# Shaping a nanobody against a Pop8-like protein

The target is a ribonuclease P/MRP subunit Pop8-like domain-containing protein from the fungus Gymnopilus. Its site spans strands bearing Tyr12, Arg14, Leu51, Trp52 and Arg63, a helical stretch bearing Leu94, Pro95 and Leu98, and nearby loops.

Target sequence: MTSESLSTNNHYLRFSIAPSTTSELSARKVISDALTESFGLTSASTNVDILWLSGDGSQCIVRCHKEDTAKLAGALASRTDSPRLTLQTESPFLPSLLSLGPSL

Starting nanobody: QVQLVESGGGVVQPGRSLRLSCAASGSISSIFNMGWYRQAPGKQRELVASILSRDGETNYADSVKGRFTISRDNSKNTMYLQMNSLKPEDTAVYYCYAYVLPPGISNVGDIPGYWGQGTQVTVSS

Computed backbone of the complex, before any changes:
């Protein structure tokens, strides 16, 4: 089996971050704390990859397993503490979260 | 700046294979994501396949899974789309694309995208 012959079981989410954080470690902690607060300690080990954090720290793109998408989004939406990660878009295809550049 | 040039299109019979190439020039070490879109006459452009530079993760449209394979040759700054078991429905102009992380401080909200000029693939008996 190769990854070329299967659709990925991953899902991609784009969040805005307010107030901005320039630390990937801080963003990971917010995600981990949110999952723990909503679903308990074992959910804090959910595999979440930060694929991109913008240079000003106001946005990030995150990858998780598709079955964890609702859990992650719900946990972050339930938080009232700073910083807030607010879901902007999500997709099983990463390019859907990105600008496409000039028209053809 | 990234410039993308496609090649390898042509006219083939159903069931045959083609290999598309996309040669990138410029700062390819900063590429975030690359892949292929296609557009058939009178239809909207659709994503075909993509590859993430960070770890090589691939994604495919359902219509091409098991038949098409995307790959990248980092030593030659070239991405490939191997297209096997071609069907008339695969007839389209195929465009390569790349999203490139900006140098220095990243811009809020945007990762710039670049397109090639397109290469025609026609599958007809």
């Amino acid at each position: 089996m190769t990854s070329e012959s299967l659709s990925t079981n991953n899902h991609y989410l784009r969040f805005s971050i307010a107030p901005s954080t320039t630390s990937e470690l801080s963003a990971r902690k917010v995600i981990s704390d949110a999952l723990t607060e909503s679903f308990g300690l074992t959910s804090a080990s959910t595999n979440v990859d930060i694929l991109w954090l913008s240079g000003d720290g106001s946005q990030c793109i995150v990858r998780c397993h598709k079955e964890d998408t609702a859990k992650l989004a719900g946990a972050l939406a339930s938080r009232t503490d700073s910083p807030r990660l607010t879901l902007q878009t999500e997709s099983p295809f990463l390019p859907s979260l990105l600008s496409l550049g000039p028209s053809l | 700046q990234v410039q993308l040039v496609e090649s390898g299109g042509g006219v083939v019979q159903p069931g045959r294979s083609l290999r598309l190439s996309c040669a990138a020039s410029g700062s390819i070490s900063s590429i975030f994501n690359m892949g292929w879109y296609r557009q058939a006459p009178g239809k909207q452009r659709e994503l075909v396949a993509s590859i993430l530079s960070r770890d090589g993760e691939t994604n495919y449209a359902d219509s091409v899974k098991g038949r098409f394979t995307i790959s990248r040759d980092n030593s030659k700054n070239t991405m490939y789309l191997q297209m096997n078991s071609l069907k008339p429905e695969d007839t389209a102009v195929y465009y390569c694309y790349a999203y490139v992380l900006p140098p220095g401080i990243s811009n809020v909200g945007d990762i710039p995208g670049y397109w090639g000029q397109g290469t025609q693939v026609t599958v007809s008996s």

Every structure and outcome here is a computer prediction, with nothing measured in the lab. Numbering runs sequentially along each chain, without an antibody scheme. Swaps are always in the binder, and target residues are marked as such. Each mutant is compared with the baseline, the best design so far.

## Around CDR2

Problem: Suppose we change arginine 54 to phenylalanine. Is that a predicted upgrade for binding?

Solution: No, a downgrade. Arg54 sits near the like charge of target Arg28, but hydrogen-bonds to the target's Ile50 backbone and lies against its Leu51. The mutant cannot be placed reliably, perhaps because phenylalanine's side chain offers no hydrogen bond.

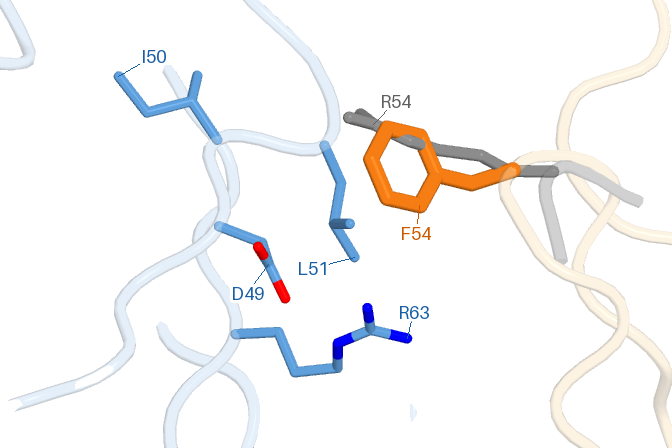
Arginine 54 to phenylalanine near target Ile50 and Leu51, with the old side chain gray, the new orange and target residues blue. In every panel, a dashed line is a polar contact in that particular model; the description keeps to bonds found in a majority of the models.

Problem: Do asparagine 33 to aspartate, arginine 54 to methionine and threonine 58 to tyrosine improve predicted binding?

Solution: No, it is far worse. Asn33 grazes target Leu94 and Pro95, an oily spot for a charge, while Thr58 has no lasting contact. Arg54's hydrogen-bonding group also goes. With the mutant's placement uncertain, no single swap can be blamed.

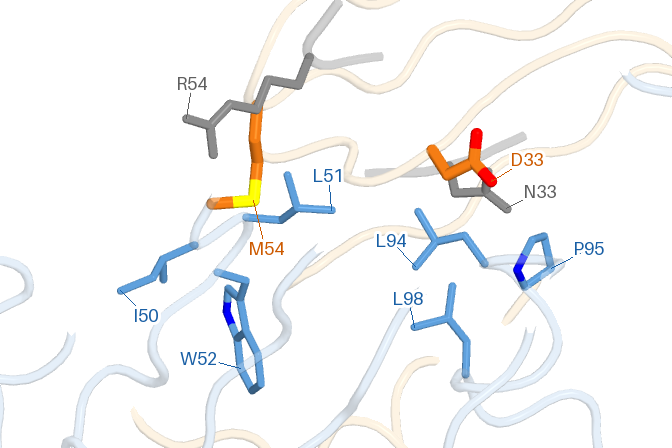
Arginine 54 to methionine and asparagine 33 to aspartate, near target Leu51, Leu94 and Pro95.

## CDR3 and the Leu98 region

Problem: Which way do isoleucine 111 to proline, proline 112 to lysine and glycine 113 to phenylalanine push predicted binding?

Solution: Sharply downward. Ile111 rests on target Trp52 and Leu98 and makes a backbone hydrogen bond to target Ser99, which Pro112 and Gly113 only brush. No dependable pose emerges; together the swaps may distort the loop.

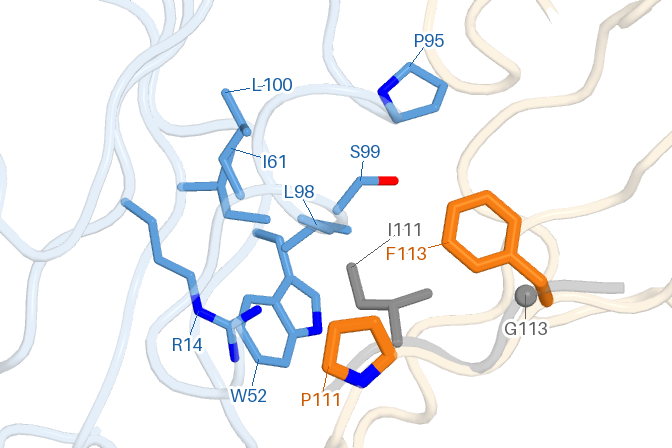
Isoleucine 111 to proline and glycine 113 to phenylalanine, near target Trp52, Leu98 and Ser99.

Problem: Is tyrosine 99 to threonine enhancing, neutral or detrimental for modelled affinity?

Solution: Detrimental. Tyr99 covers target Leu98, Ser99 and Leu100, hydrogen-bonding to the backbone of the latter two. The mutant's pose is unresolved, but threonine is probably too short to do the same.

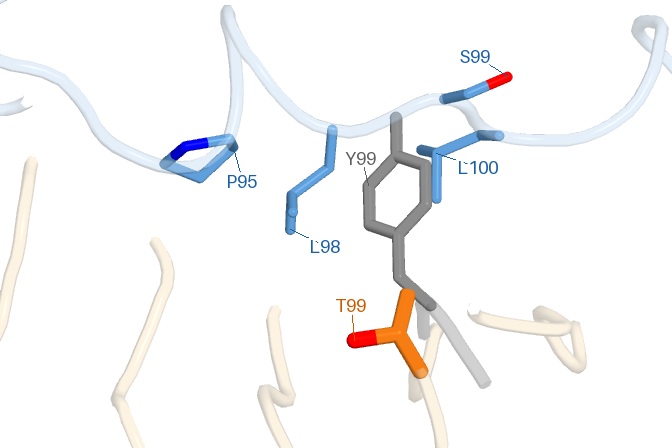
Tyrosine 99 to threonine, beside target Leu98, Ser99 and Leu100.

Problem: With glycine 113 to asparagine, is predicted binding stronger or weaker?

Solution: Weaker. Gly113 skims the target from Ser99 to Pro102. The mutant has no trustworthy pose; this spot may need glycine's small size or flexibility.

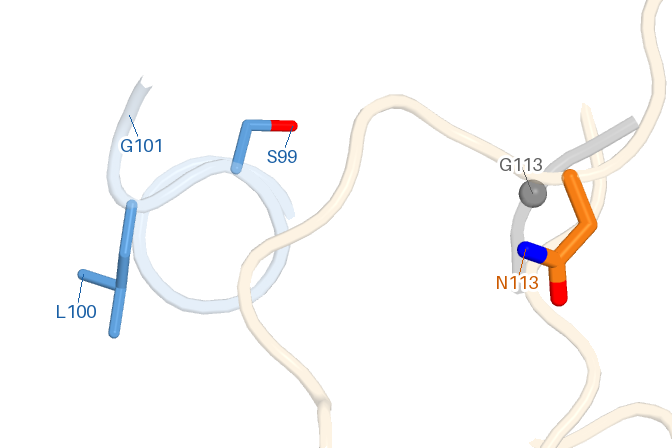
Glycine 113 to asparagine, beside target Ser99, Leu100 and Gly101.

Problem: Would serine 106 to aspartate, aspartate 110 to threonine and isoleucine 111 to alanine be a predicted upgrade?

Solution: No, a downgrade. Ser106 makes no consistent contact, and Asp110 just reaches target Arg14 and Ser99. Shrinking Ile111 could cost packing on target Trp52 and Leu98, though the swaps are confounded and the pose uncertain.

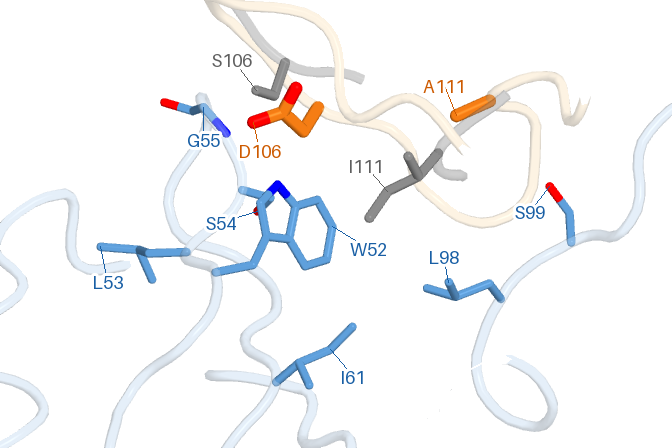
Serine 106 to aspartate and isoleucine 111 to alanine, overlaid on the baseline pose near target Trp52, Gly55 and Leu98.

Problem: Does valine 108 to leucine improve predicted binding?

Solution: No, it worsens. Val108 leans on target Asp56. The mutant cannot be positioned reliably, and the contacts do not explain why.

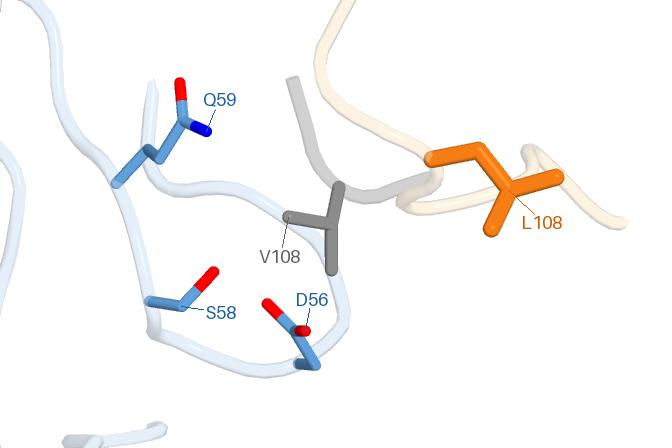
Valine 108 to leucine, near target Asp56 and Ser58.

Problem: In which direction does isoleucine 111 to phenylalanine push predicted binding?

Solution: Upward, making this the baseline. Phe111 keeps target Trp52 and Leu98 and also reaches target Ile61, suggesting the ring fills this hydrophobic patch better. Its backbone now bonds to target Leu98 instead of Ser99. The pose shifts, bringing binder Pro102 onto target Trp52.

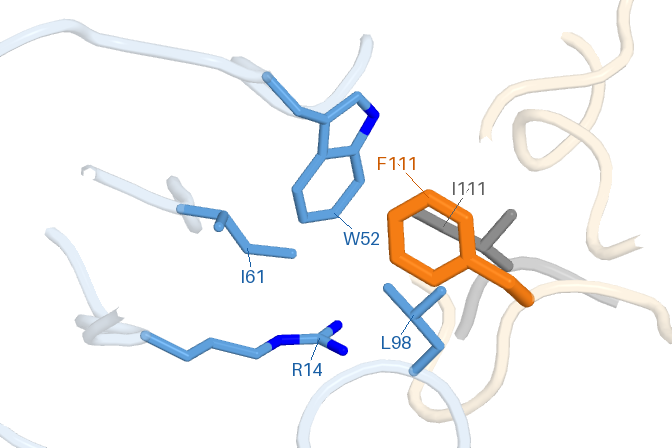
Isoleucine 111 to phenylalanine, among target Trp52, Ile61 and Leu98.

## The hydrophobic face and its rim

Problem: How would you classify phenylalanine 32 to valine for modelled affinity?

Solution: Strongly detrimental. Phe32, in CDR1, bridges target Leu51, Trp52, Leu94 and Leu98. No reliable pose remains, probably because valine cannot span that surface.

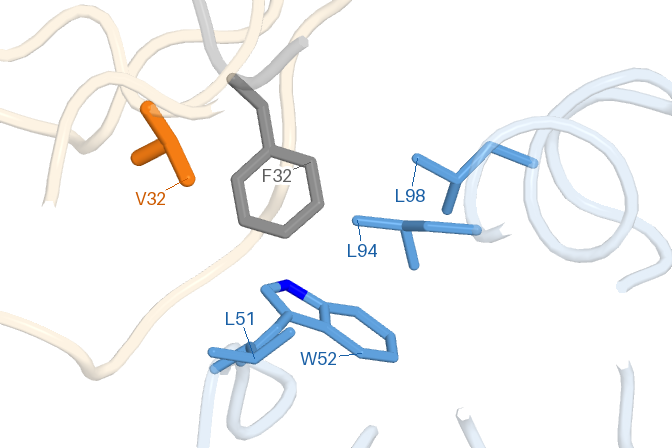
Phenylalanine 32 to valine, facing target Leu51, Trp52, Leu94 and Leu98.

Problem: Is predicted binding stronger or weaker with isoleucine 105 to valine?

Solution: Neither; about equal, so the baseline stands. A backbone hydrogen bond with target Asp56 gives way to packing on target Gly55, apparently an even trade.

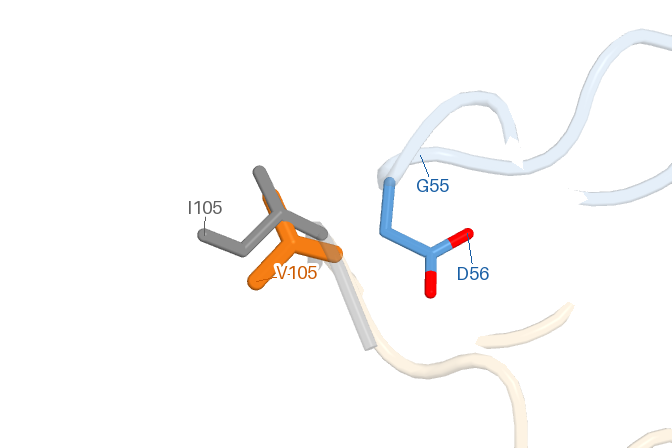
Isoleucine 105 to valine, beside target Gly55 and Asp56.

Problem: Suppose we change valine 108 to tyrosine. Is that a predicted upgrade?

Solution: No, more of a wash, and it is not kept. In this baseline, Val108's backbone hydrogen-bonds to target Arg14. Tyr108 makes no lasting contact, so that bond seems dispensable.

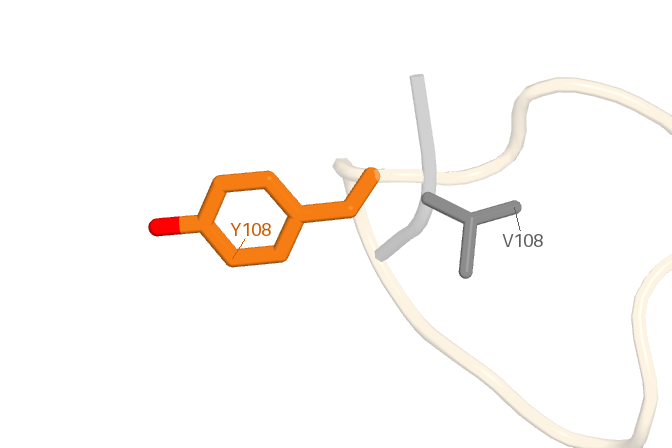
Valine 108 to tyrosine, with no target residue close enough to draw.

Problem: Do serine 50 to glutamine, isoleucine 105 to proline and valine 108 to alanine improve predicted binding?

Solution: Yes, it goes up, and all three join the baseline. Ser50 only grazes target Pro95, whereas the longer Gln50 hydrogen-bonds to the target's Tyr12 and Leu94 backbone and lies against its Phe93. Pro105 loses the backbone bond to target Asp56, while Ala108 keeps the one to target Arg14. Binder Arg45 gains target Leu104, and Arg54 loses a salt bridge to target Glu24. Gln50 is a plausible contributor, but this mutant cannot isolate it.

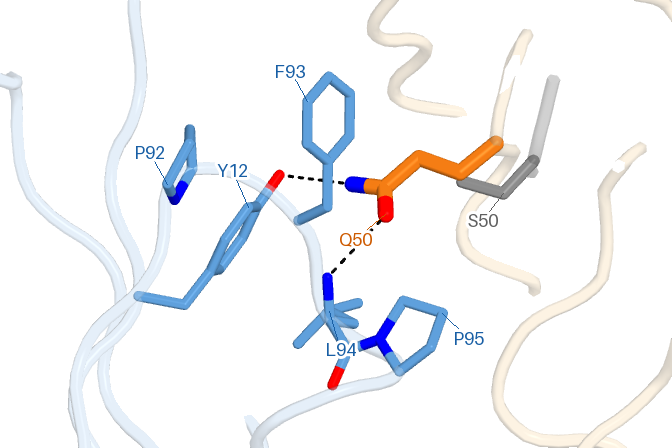
Serine 50 to glutamine, near target Tyr12, Phe93 and Leu94.

Problem: Which way do proline 105 to isoleucine, alanine 108 to proline and phenylalanine 111 to isoleucine push predicted binding?

Solution: Downward. Positions 105 and 108 lose their hold on the target, including the bond to its Arg14. Ile111 retains target Trp52 and Leu98 but loses Ile61 and the backbone bond. This fits a preference for Phe111, though the other swaps may contribute.

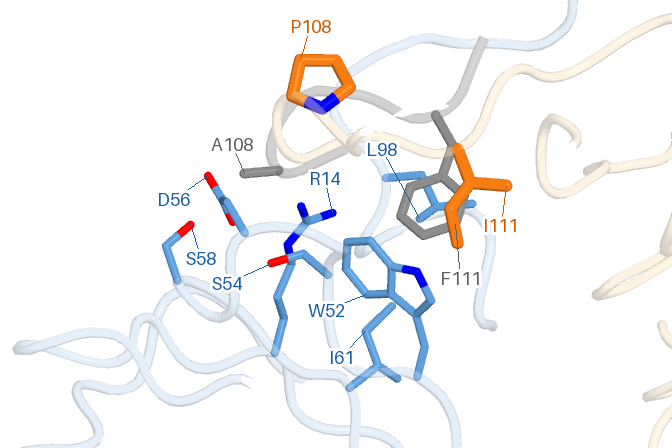
Phenylalanine 111 to isoleucine and alanine 108 to proline, near target Arg14, Trp52, Ile61 and Leu98.

Problem: Together, are phenylalanine 32 to isoleucine, glutamine 50 to valine and asparagine 107 to glutamine enhancing, neutral or detrimental for modelled affinity?

Solution: Strongly detrimental, with no settled pose. Phe32's ring and Gln50's amide both go, as does Asn107, which touches target Ser54 and bonds to the target's Gly55 backbone. The result echoes valine at 32, but blame cannot be apportioned.

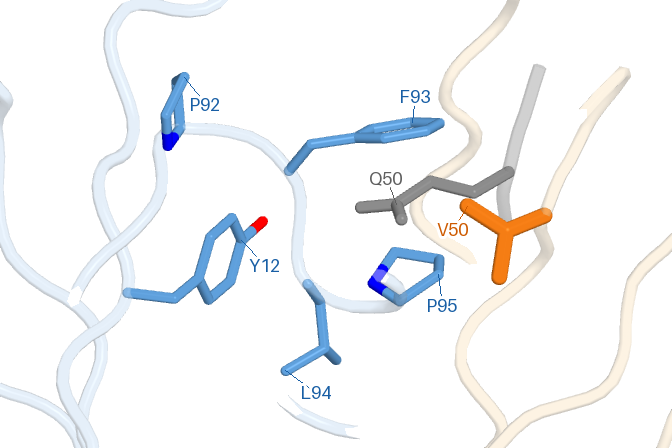
Glutamine 50 to valine within the triple mutant, near target Tyr12, Phe93 and Leu94.

Problem: With glutamine 50 to valine alone, is predicted binding stronger or weaker?

Solution: Weaker. Val50 touches target Pro95 but gives up the contacts with target Tyr12, Phe93 and Leu94. Reach and polarity both seem useful here.

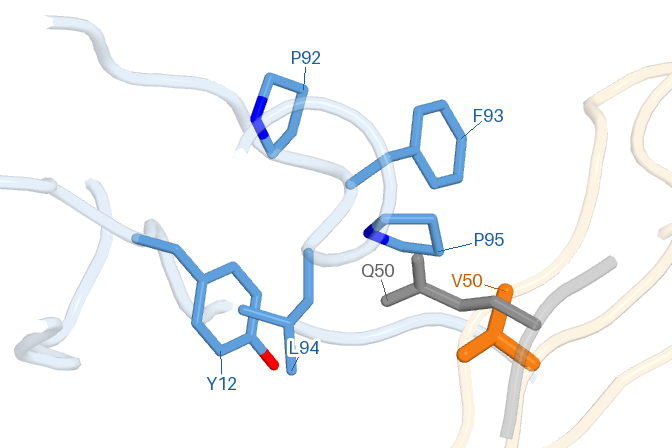
Glutamine 50 to valine alone, near target Tyr12, Phe93 and Pro95.

## CDR1 and CDR2 side chains

Problem: Would isoleucine 28 to threonine be a predicted upgrade?

Solution: No, a wash, so Ile28 stays. Neither residue consistently touches the target, which probably explains the indifference.

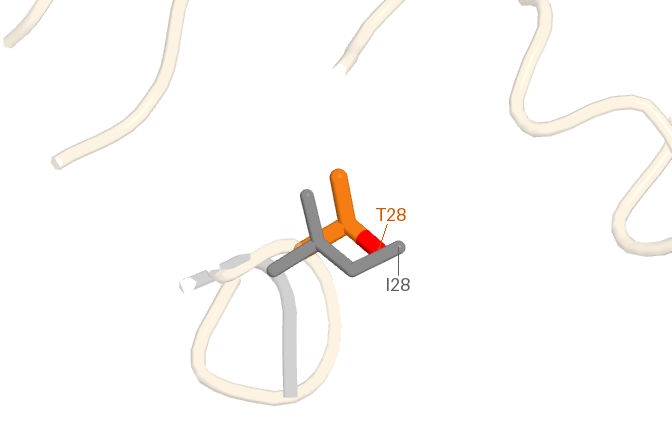
Isoleucine 28 to threonine, with no target residue near enough to show.

Problem: Does asparagine 33 to leucine improve predicted binding?

Solution: Yes, and this becomes the baseline. Asn33 sits against target Leu94 and Leu98; Leu33 sits against target Leu94 and Pro95, where a nonpolar side chain plausibly fits better. Binder Gln44 gains target Met1, and Leu47 and Gln50 gain target Leu6. Gln50 lets go of target Tyr12 and Phe93, so those contacts appear replaceable.

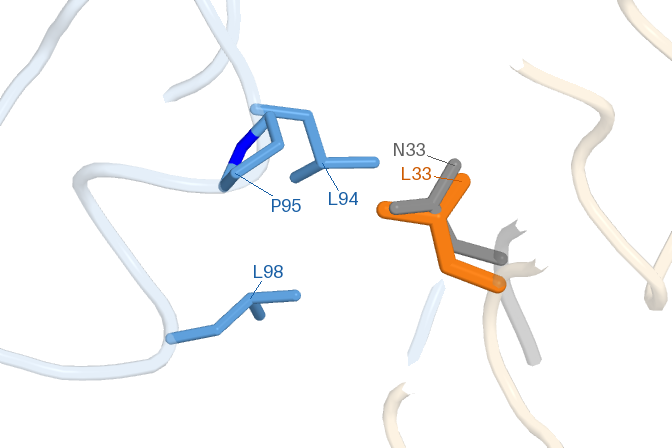
Asparagine 33 to leucine, against target Leu94, Pro95 and Leu98.

Problem: In which direction does glutamate 57 to aspartate push predicted binding?

Solution: Nowhere much, so Glu57 stays. Both acids hydrogen-bond to target Asn10 and Tyr12 and form a salt bridge with target Arg63. The pose shifts, returning Gln50 from target Leu6 to Tyr12 and Phe93, and seemingly accommodates the shorter chain.

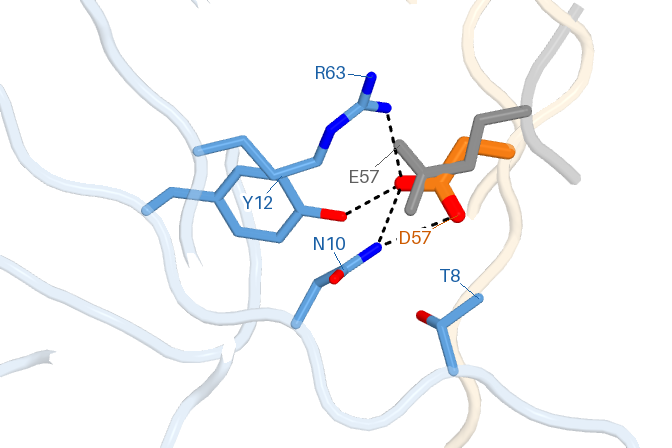
Glutamate 57 to aspartate, near target Asn10, Tyr12 and Arg63.

## What this target wants

The best design carries Leu33, Gln50, Pro105, Ala108 and Phe111. It is predicted to bind far better than the start, with a confidently modelled interface.

Final nanobody: QVQLVESGGGVVQPGRSLRLSCAASGSISSIFLMGWYRQAPGKQRELVAQILSRDGETNYADSVKGRFTISRDNSKNTMYLQMNSLKPEDTAVYYCYAYVLPPGPSNAGDFPGYWGQGTQVTVSS

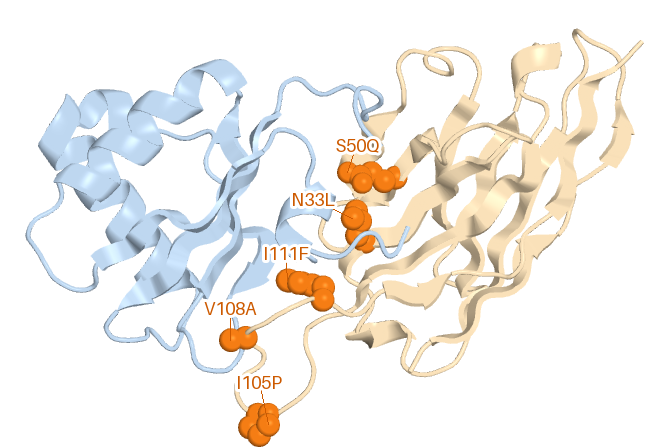
The whole final complex, with the target pale blue, the binder pale orange and side chains that differ from the start as orange spheres.

The predictions favor broad hydrophobic coverage: aromatic rings at binder positions 32 and 111 over target Trp52 and Leu98, leucine at 33 against target Leu94 and Pro95, and tyrosine at 99 alongside.

Around that core, they favor glutamine at 50 and arginine at 54, which ends up paired with target Glu24. Either acid serves at 57, facing target Arg63 together with binder Asp55. Positions 28 and 105 tolerate the single swaps tried, while 108 gives mixed results.

The predictions argue against shrinking Phe32 or Tyr99, putting nonpolar side chains at 50 or 54, and replacing Gly113.